Biochemist: Which surface of bacterial large ribosomal subunit protein bL21 does this nanobody cover?

Target: MIAVIKTGGKQYPVQEKQRIEVEKLEGEIGACLEFPEVLLVAQEDGSSVQIGKPYVAGAMVCATILEQGKGDKIHVIKFHNKTRYRRKIGHRQLFTKLEITKIMA

Starting nanobody: QVQLQESGGGLVQAGGSLRLSCTTSGFTSGNYYYSWFRQAPGEEREFVGEISWSGGETRYADSVKGRFTISRDNAKNTFYLQMNSLKTEDTAVYYCARRQRYDEENGFYRYEPWGQGTQVTVSS

Computed backbone of the complex, before any changes:
Amino acid sequence: MIAVIKTGGKQYPVQEKQRIEVEKLEGEIGACLEFPEVLLVAQEDGSSVQIGKPYVAGAMVCATILEQGKGDKIHVIKFHNKTRYRRKIGHRQLFTKLEITKIMA
Amino acid sequence: QVQLQESGGGLVQAGGSLRLSCTTSGFTSGNYYYSWFRQAPGEEREFVGEISWSGGETRYADSVKGRFTISRDNAKNTFYLQMNSLKTEDTAVYYCARRQRYDEENGFYRYEPWGQGTQVTVSS
Repeated sequence: MIAVIKTGGKQYPVQEKQRIEVEKLEGEIGACLEFPEVLLVAQEDGSSVQIGKPYVAGAMVCATILEQGKGDKIHVIKFHNKTRYRRKIGHRQLFTKLEITKIMA
Repeated sequence: QVQLQESGGGLVQAGGSLRLSCTTSGFTSGNYYYSWFRQAPGEEREFVGEISWSGGETRYADSVKGRFTISRDNAKNTFYLQMNSLKTEDTAVYYCARRQRYDEENGFYRYEPWGQGTQVTVSS
């Protein structure tokens, strides 16, 4: 079973037991999270596909936080109708590593 | 603060039944969901099922649907996991947890607090 979840403004295709890195989420290592914003659920053999409008009703994805870390250094540039003042020292993009523990549809 | 305590774990033969209890103390009036999770050796905790405190609405993982039933007794501040037709794959430490209110900023529910866990062993 494959699902697509939305978190942190990004979409992630996931399967049970998969480990993924997402944009930083609040939580301690070992915390269990439920993601109800599921855009799509599909069987791997193609026998069924549920497409959200915008979310698949009754679907959810559970995950466990494995790691909180810093990724590669990046520079963030935003277009803004006000001053863009902020300290522009190189940023390491913060990430959260998750294990997908359950997909429910 | 809310505290959760599991009980009722033990050794059972495959095909058998077992009932777990989760007793809450420091109960608040909020309408929260309460959940069962389990953790097999070498694995992360996985969702088993949940119940709403006030509405009695239930949800189950596919692997237990039709075999496990969650119920509540508000007078005893307790909710239960009735496990029937047990399989060796059901061997795990079972935890109860409270599902927190939706985190709109991050788009998830968090589970907190947790009980200490109760061992269920299903022998062939």

Structural biologist: It covers several strands and neighbouring loops. CDR3 runs along the target strand from Cys32 to Phe35, CDR2 reaches target Glu34, Met60 and Met104, and the framework also makes contact. Numbering is sequential along each chain, not an antibody scheme. All structures and binding outcomes here are computed, not measured.

Biochemist: What is the impact of Arg99Asn, Phe108Ile and Arg110Gln in CDR3?

Structural biologist: Predicted binding falls sharply against the starting design, our baseline. There, Arg99 forms a salt bridge with target Glu34, Phe108 rests against target Leu25, Leu33 and Phe35, and Arg110 hydrogen-bonds to the target's Glu26 backbone. The variant cannot be placed reliably, and no single mutation can be blamed.

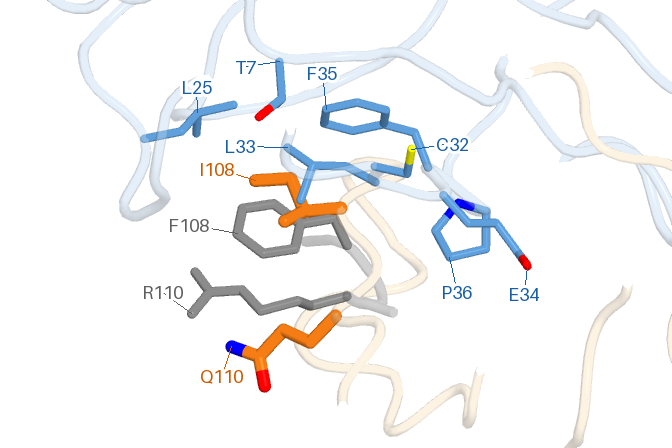
Phe108Ile and Arg110Gln are overlaid on the baseline pose, with old side chains gray, new ones orange, and target residues, including Leu25, Leu33 and Phe35, blue. Each close-up shows one of several predicted models, with close polar atoms joined by dashes; the text follows the consensus of the predictions, so the two can differ.

Biochemist: Is Tyr109Asn, also in CDR3, worth making?

Structural biologist: Probably not; a large loss is predicted. Tyr109 pairs backbone to backbone with target Glu34 and lies against Glu34 and Pro36. The variant's placement is uncertain, but asparagine could offer the same backbone bond, so lost side-chain packing is the likelier cause.

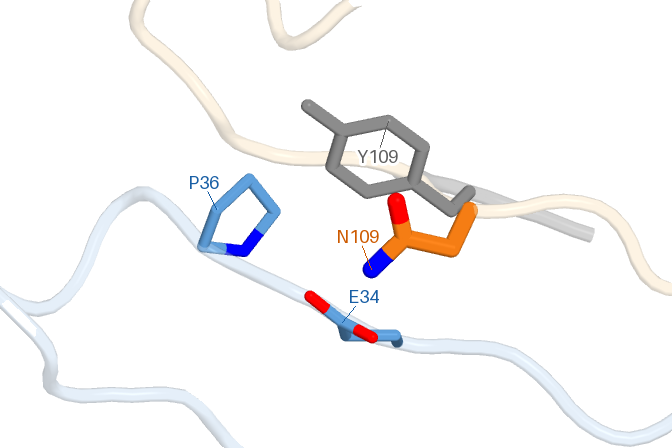
Tyr109Asn is overlaid on the baseline pose beside target Glu34 and Pro36.

Biochemist: With Gly107Asp and Arg110Trp in CDR3, binding about equals the baseline's. True or false?

Structural biologist: False; it is predicted to be far weaker, with no dependable binding geometry. Gly107 only grazes target Glu34, Phe35 and Pro36. Aspartate could restrict the loop or repel that glutamate, while tryptophan could forfeit Arg110's hydrogen bond.

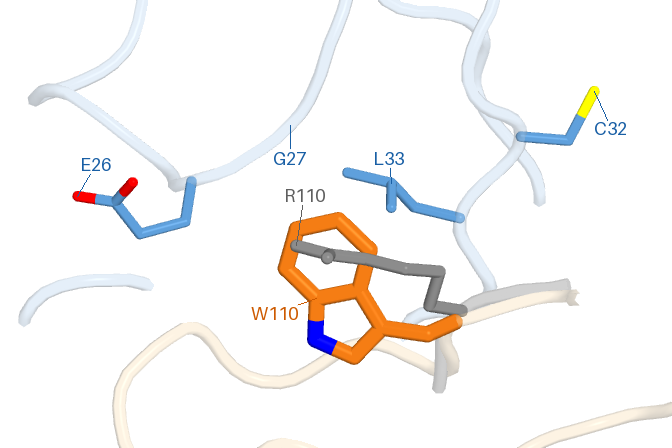
Arg110Trp is overlaid on the baseline pose near target Glu26, Gly27 and Leu33.

Biochemist: Would Arg99Tyr with Arg110Gln make the complex more or less stable?

Structural biologist: Much less stable, in the prediction, and its arrangement is unclear. Tyrosine cannot reproduce Arg99's charge pairing with target Glu34, and glutamine may not reach the target's Glu26 backbone. Either could matter.

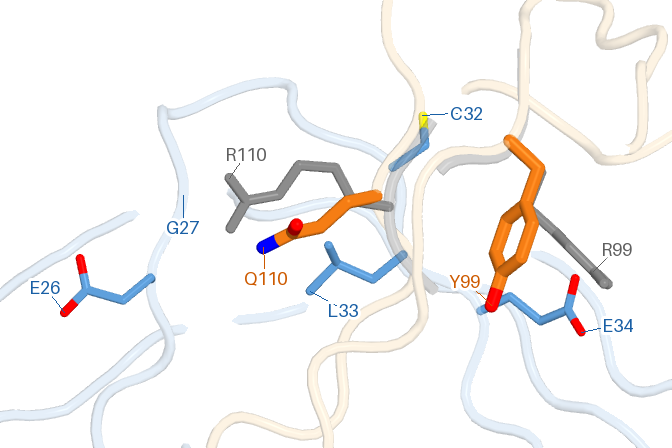
Arg99Tyr and Arg110Gln are overlaid on the baseline pose near target Glu26 and Glu34.

Biochemist: Would it bind better or worse after Asn106Val and Gly107Trp in CDR3?

Structural biologist: Far worse, by the model. Asn106 touches target Leu25 and makes a backbone hydrogen bond to target Thr7. Asparagine and glycine suit tight turns, so replacing them may distort the loop, though no trustworthy pose confirms this.

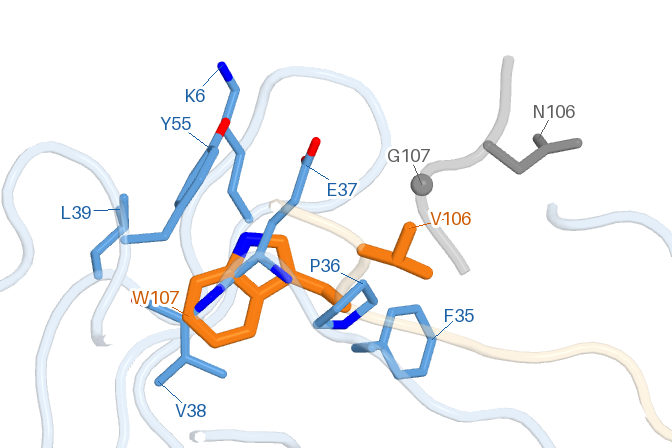
Asn106Val and Gly107Trp are overlaid on the baseline pose near target Phe35, Pro36 and Tyr55.

Biochemist: Is binding lost with Asn106Tyr alone?

Structural biologist: Yes, predicted binding declines steeply. A large ring replaces the small amide beside target Thr7 and Leu25. This baseline apparently tolerates that poorly, but without a reliable placement the contacts cannot say why.

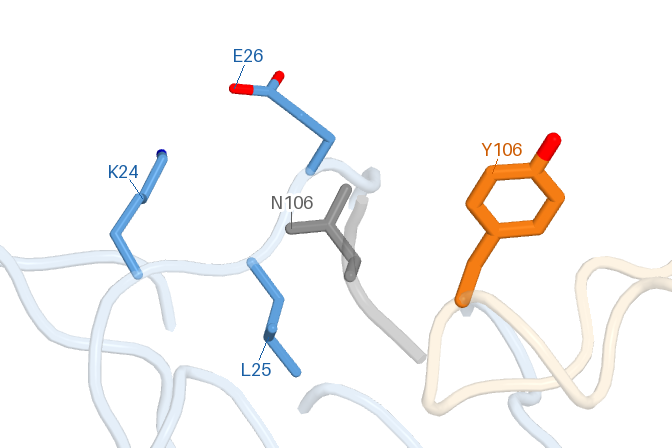
Asn106Tyr is overlaid on the baseline pose beside target Lys24, Leu25 and Glu26.

Biochemist: How do Ser54Arg in CDR2, Asn106Gln and Phe108Ile affect binding strength?

Structural biologist: Predicted strength increases greatly, and this becomes the baseline. Gln106 stays against target Leu25 and trades the Thr7 bond for packing against target Glu26 and a hydrogen bond to its backbone, perhaps through longer reach. Ile108 leaves target Leu25 but keeps the hydrophobic Leu33 and Phe35. Position 54 has no stable contact either way, and binder Tyr111 loses its backbone pairing with target Cys32. The credit belongs to the combination.

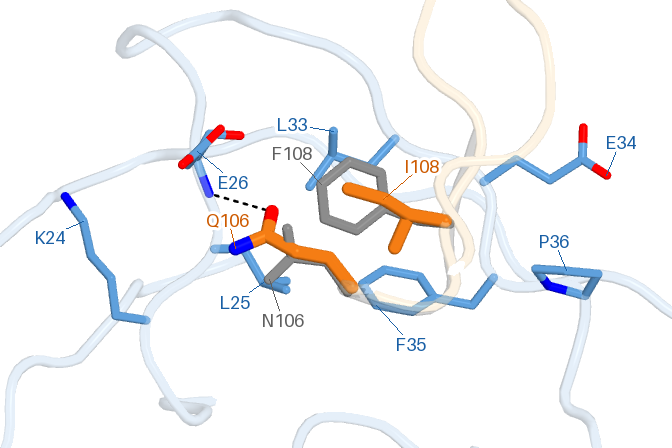
Asn106Gln and Phe108Ile appear with target Leu25, Glu26, Leu33 and Phe35.

Biochemist: Are Arg59Glu in CDR2, plus Arg99Tyr and Tyr102Phe in CDR3, worthwhile?

Structural biologist: Probably not; binding is predicted to plunge, leaving no convincing pose. Both arginines form salt bridges with target Glu34, which Glu59 might instead repel. Phenylalanine could retain Tyr102's contact with target Pro36, but lacks the hydroxyl for bonding to target Glu37.

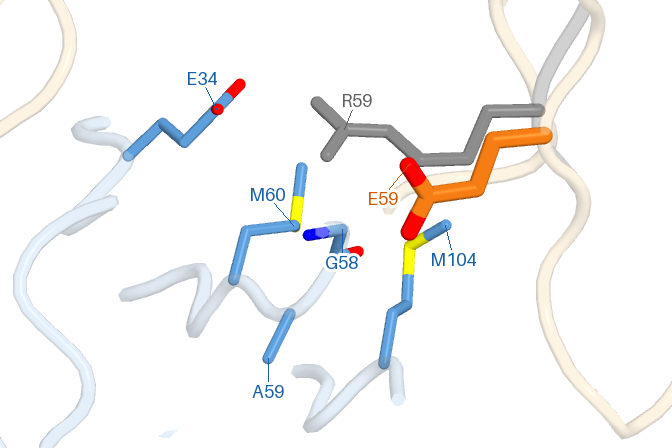
Arg59Glu is overlaid on the baseline pose near target Glu34, Met60 and Met104.

Biochemist: Arg101Glu in CDR3 leaves binding about the same. True or false?

Structural biologist: False; predicted binding improves, and the mutation joins the baseline. Neither residue touches the target consistently, so direct contacts do not explain the benefit of this charge reversal.

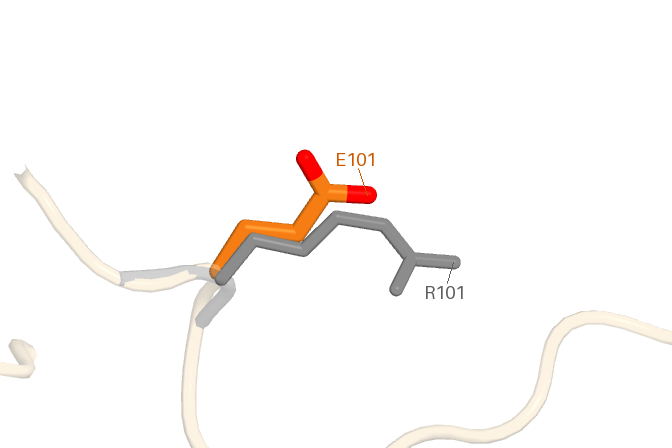
Arg101Glu is shown with no target residue close enough to draw.

Biochemist: With Tyr102Ile, Tyr109His and Tyr111His in CDR3, is the complex more or less stable?

Structural biologist: Far less stable, as computed, with no reliable arrangement. These tyrosines together cover target Cys32, Glu34 and Pro36 and hydrogen-bond to Glu34 and Glu37. Smaller replacements probably cover that stretch less well, but their effects cannot be separated.

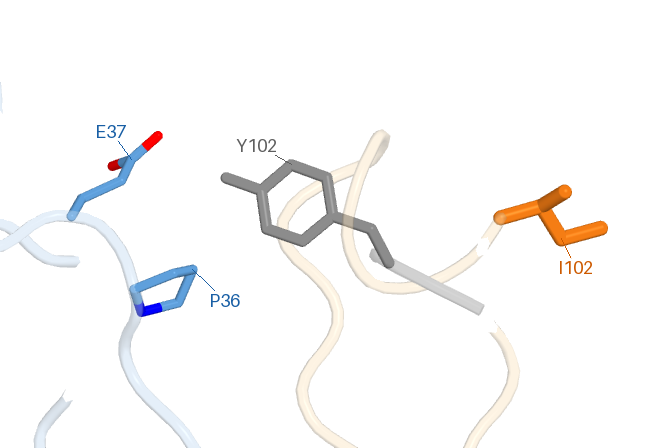
Tyr102Ile is overlaid on the baseline pose beside target Pro36 and Glu37.

Biochemist: Better or worse after just Tyr111Leu?

Structural biologist: Much worse, the prediction says. Tyr111 lies against target Cys32 and Glu34 and hydrogen-bonds to the latter. Leucine's contacts are uncertain, but it has neither ring nor hydroxyl, suggesting that hydrophobicity alone is insufficient here.

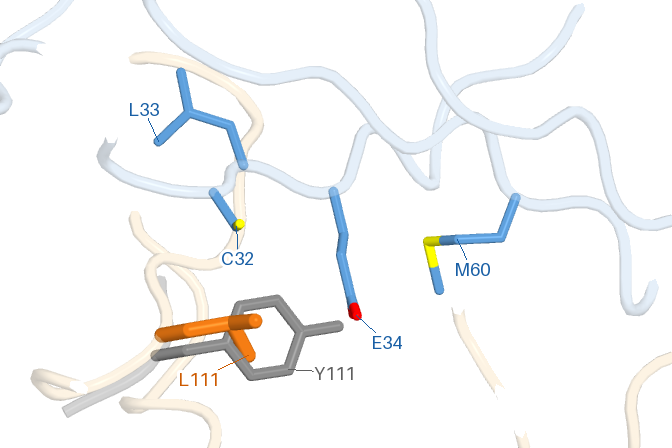
Tyr111Leu appears with target Cys32, Leu33, Glu34 and Met60.

Biochemist: Is binding lost with Glu50Tyr in CDR2 and Tyr111Asn?

Structural biologist: Yes, a large decline is predicted. Tyr50 removes a negative charge near target Glu34 but scarcely touches it. Asn111 still hydrogen-bonds to that glutamate and touches target Cys32, regaining the backbone pairing there, but loses the packing against Glu34. Binder Arg59 loses its salt bridge, and both it and binder Phe47 leave target Met60. These losses seem to outweigh new contacts from Gln106 to target Thr7 and Arg110 to target Leu33.

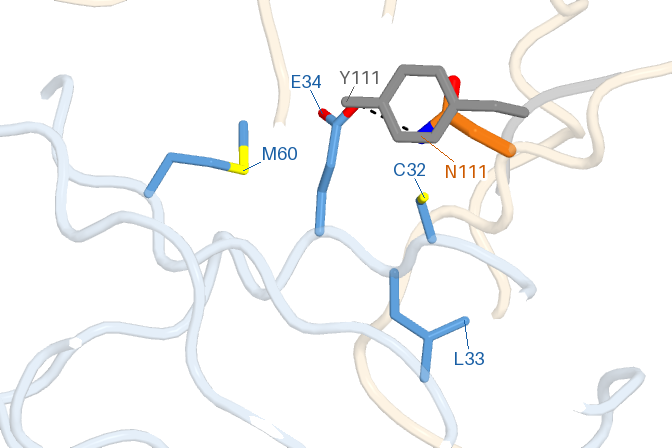
Tyr111Asn appears with target Cys32, Leu33, Glu34 and Met60.

Biochemist: What do Glu104Pro and Arg110Gly in CDR3 do to binding strength?

Structural biologist: Modelled strength decreases greatly, and the pose becomes uncertain. Glu104 has no lasting target contact, but proline could constrain the loop. Glycine adds flexibility and removes the side chain that bonds to the target's Glu26 backbone.

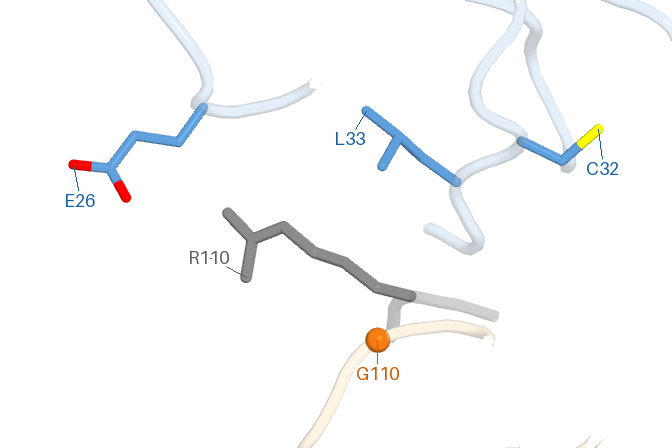
Arg110Gly is overlaid on the baseline pose near target Glu26, Cys32 and Leu33.

Biochemist: Consider Asn31Asp in CDR1 with Glu50Arg. Worth it?

Structural biologist: Probably, yes. A gain is predicted, and both enter the baseline. Arg50 turns a like-charge encounter with target Glu34 into a salt bridge. Binder Arg59 leaves target Glu34 and Met60 to hydrogen-bond with the backbones of target Gly58 and Ala105, while binder Tyr111 loses its packing against Glu34. Position 31 has no steady contact before or after, so Arg50 is the plausible contributor, though this step does not isolate it.

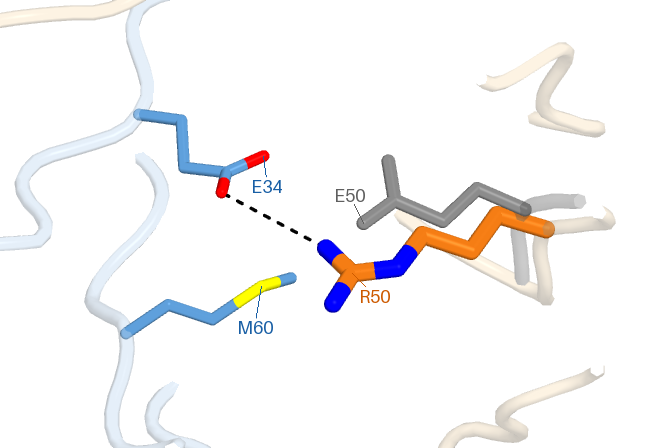
Glu50Arg appears with target Glu34 and Met60.

Biochemist: The Tyr109Met variant and the baseline bind about equally. True or false?

Structural biologist: False; the variant is predicted to bind worse. Methionine keeps the backbone bond to target Glu34 and the packing against Glu34 and Pro36. Binder Tyr111 regains backbone pairing with target Cys32, while Arg59 loses its bond to target Ala105. A flat ring may fit better than a flexible chain, but the contacts do not settle it.

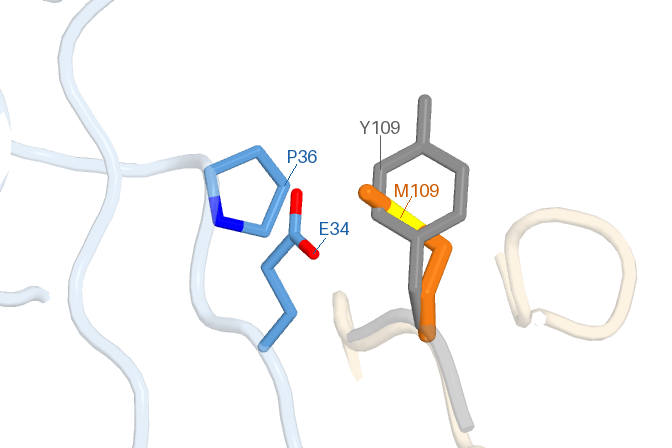
Tyr109Met appears with target Glu34 and Pro36.

Biochemist: Would Arg50Glu and Arg110Trp leave the complex more or less stable?

Structural biologist: Less stable, as modelled. Trp110 exchanges a hydrogen bond for packing against target Glu26, Gly27, Ala31, Leu33 and Ile65, while Glu50 again puts negative charge beside target Glu34. Binder Arg59 returns to target Glu34 and Met60, releasing Ala105, and Tyr111 pairs with the target's Cys32 backbone. Repulsion may outweigh the added packing, but tryptophan's own effect is unknown.

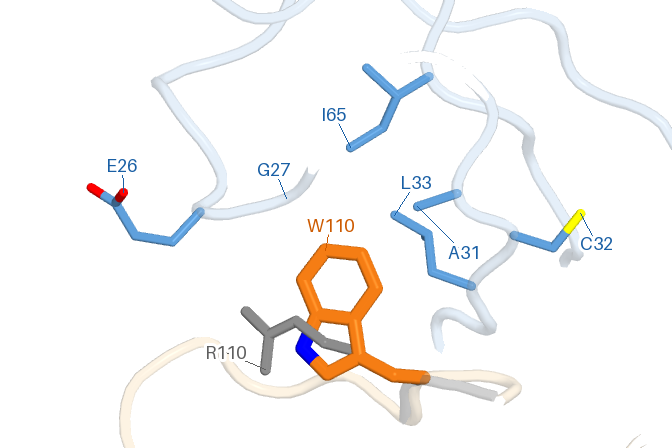
Arg110Trp appears with target Glu26, Gly27, Ala31, Leu33 and Ile65.

Biochemist: Better or worse after Arg50Glu, Gln106Tyr and Ile108Phe?

Structural biologist: Worse, according to the prediction. Glu50 gives up the salt bridge to target Glu34. Tyr106 keeps its packing and gains a backbone bond to target Thr7, but loses Gln106's bonds to the target's Lys24 and Glu26 backbones. Phe108 regains target Leu25. Binder Arg59 swaps its backbone partners for target Glu34 and Met60, and framework Arg45 bonds to the target's Gly30 backbone. The charge reversal is again a suspect, though not isolated.

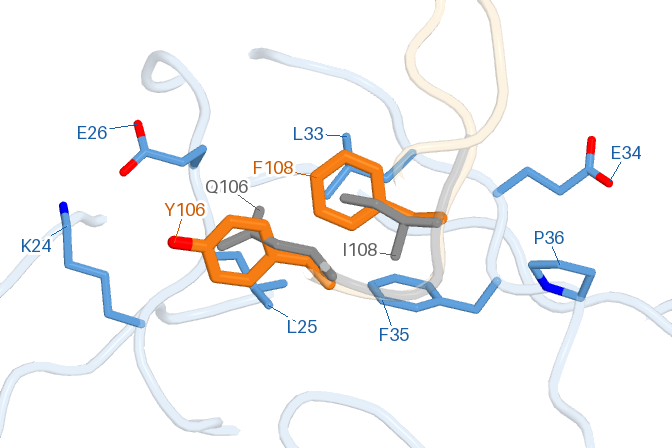
Gln106Tyr and Ile108Phe appear with target Lys24, Leu25, Glu26 and Phe35.

Biochemist: Is binding lost with Arg99Glu and Tyr109Met?

Structural biologist: Yes, predicted binding drops heavily. Glu99 replaces a salt bridge with like charge beside target Glu34. Met109 holds that glutamate but loses target Pro36, while Gln106 gains a bond to target Thr7 and Tyr111 settles against target Glu34. Tyr109Met alone costs less, so the extra damage probably comes from reversing Arg99's charge.

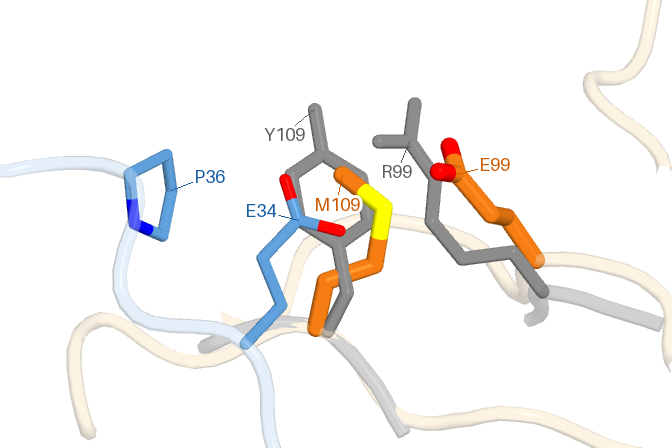
Arg99Glu and Tyr109Met appear with target Glu34 and Pro36.

Biochemist: What is the impact of Arg50Val, Tyr102Leu and Ile108Lys?

Structural biologist: Expected binding strength decreases sharply, with no credible pose. Valine cannot form a salt bridge with target Glu34, leucine cannot replace Tyr102's hydrogen bond to target Glu37, and lysine would bring charge against hydrophobic target Leu33 and Phe35. Any could contribute.

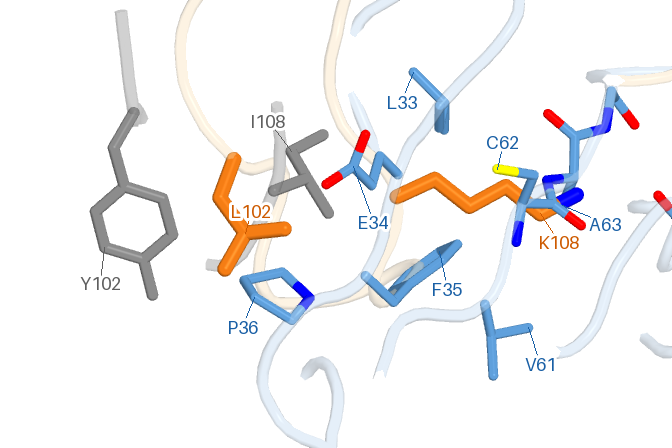
Tyr102Leu and Ile108Lys are overlaid on the baseline pose near target Leu33, Phe35 and Pro36.

Biochemist: Which design comes out best overall?

Structural biologist: The one carrying Asn31Asp, Glu50Arg, Ser54Arg, Arg101Glu, Asn106Gln and Phe108Ile. Its interface is confidently modelled, and it is predicted to bind far better than the start.

Its sequence: QVQLQESGGGLVQAGGSLRLSCTTSGFTSGDYYYSWFRQAPGEEREFVGRISWRGGETRYADSVKGRFTISRDNAKNTFYLQMNSLKTEDTAVYYCARRQEYDEEQGIYRYEPWGQGTQVTVSS

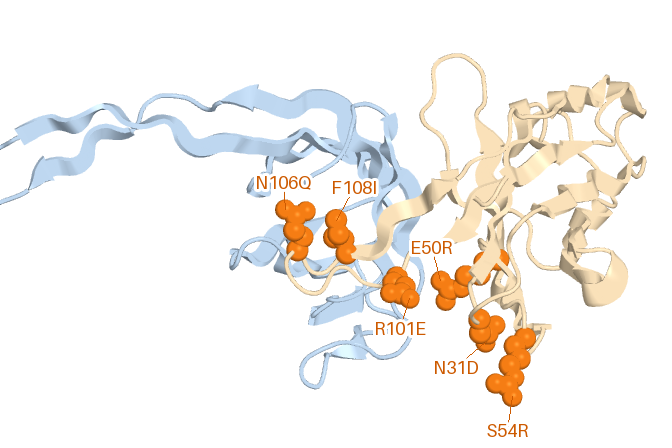
The final complex shows the target in pale blue and the binder in pale orange, with side chains that differ from the start as orange spheres.

Biochemist: So what does this target want from a binder?

Structural biologist: The predictions favor surrounding target Glu34 with positive charge from Arg50 and Arg99, a hydrogen bond from Tyr111, and backbone pairing from Tyr109. They favor keeping tyrosine at 109 and 111, and less certainly at 102, beside target Pro36 and Glu37. The best design also sets hydrophobic Ile108 against target Leu33 and Phe35, while Arg59, Gln106 and Arg110 donate hydrogen bonds to the backbone of target loops.

The framework contributes too, though no step tests it: Phe37, Arg45 and Trp114 surround target Cys32, Phe47 covers target Met60, Cys62 and Met104, and Glu43 and Glu46 pair with target Lys17 and Lys102.

The predictions argue against acidic side chains near target Glu34, smaller replacements for the interface tyrosines, and assuming that added packing means tighter binding.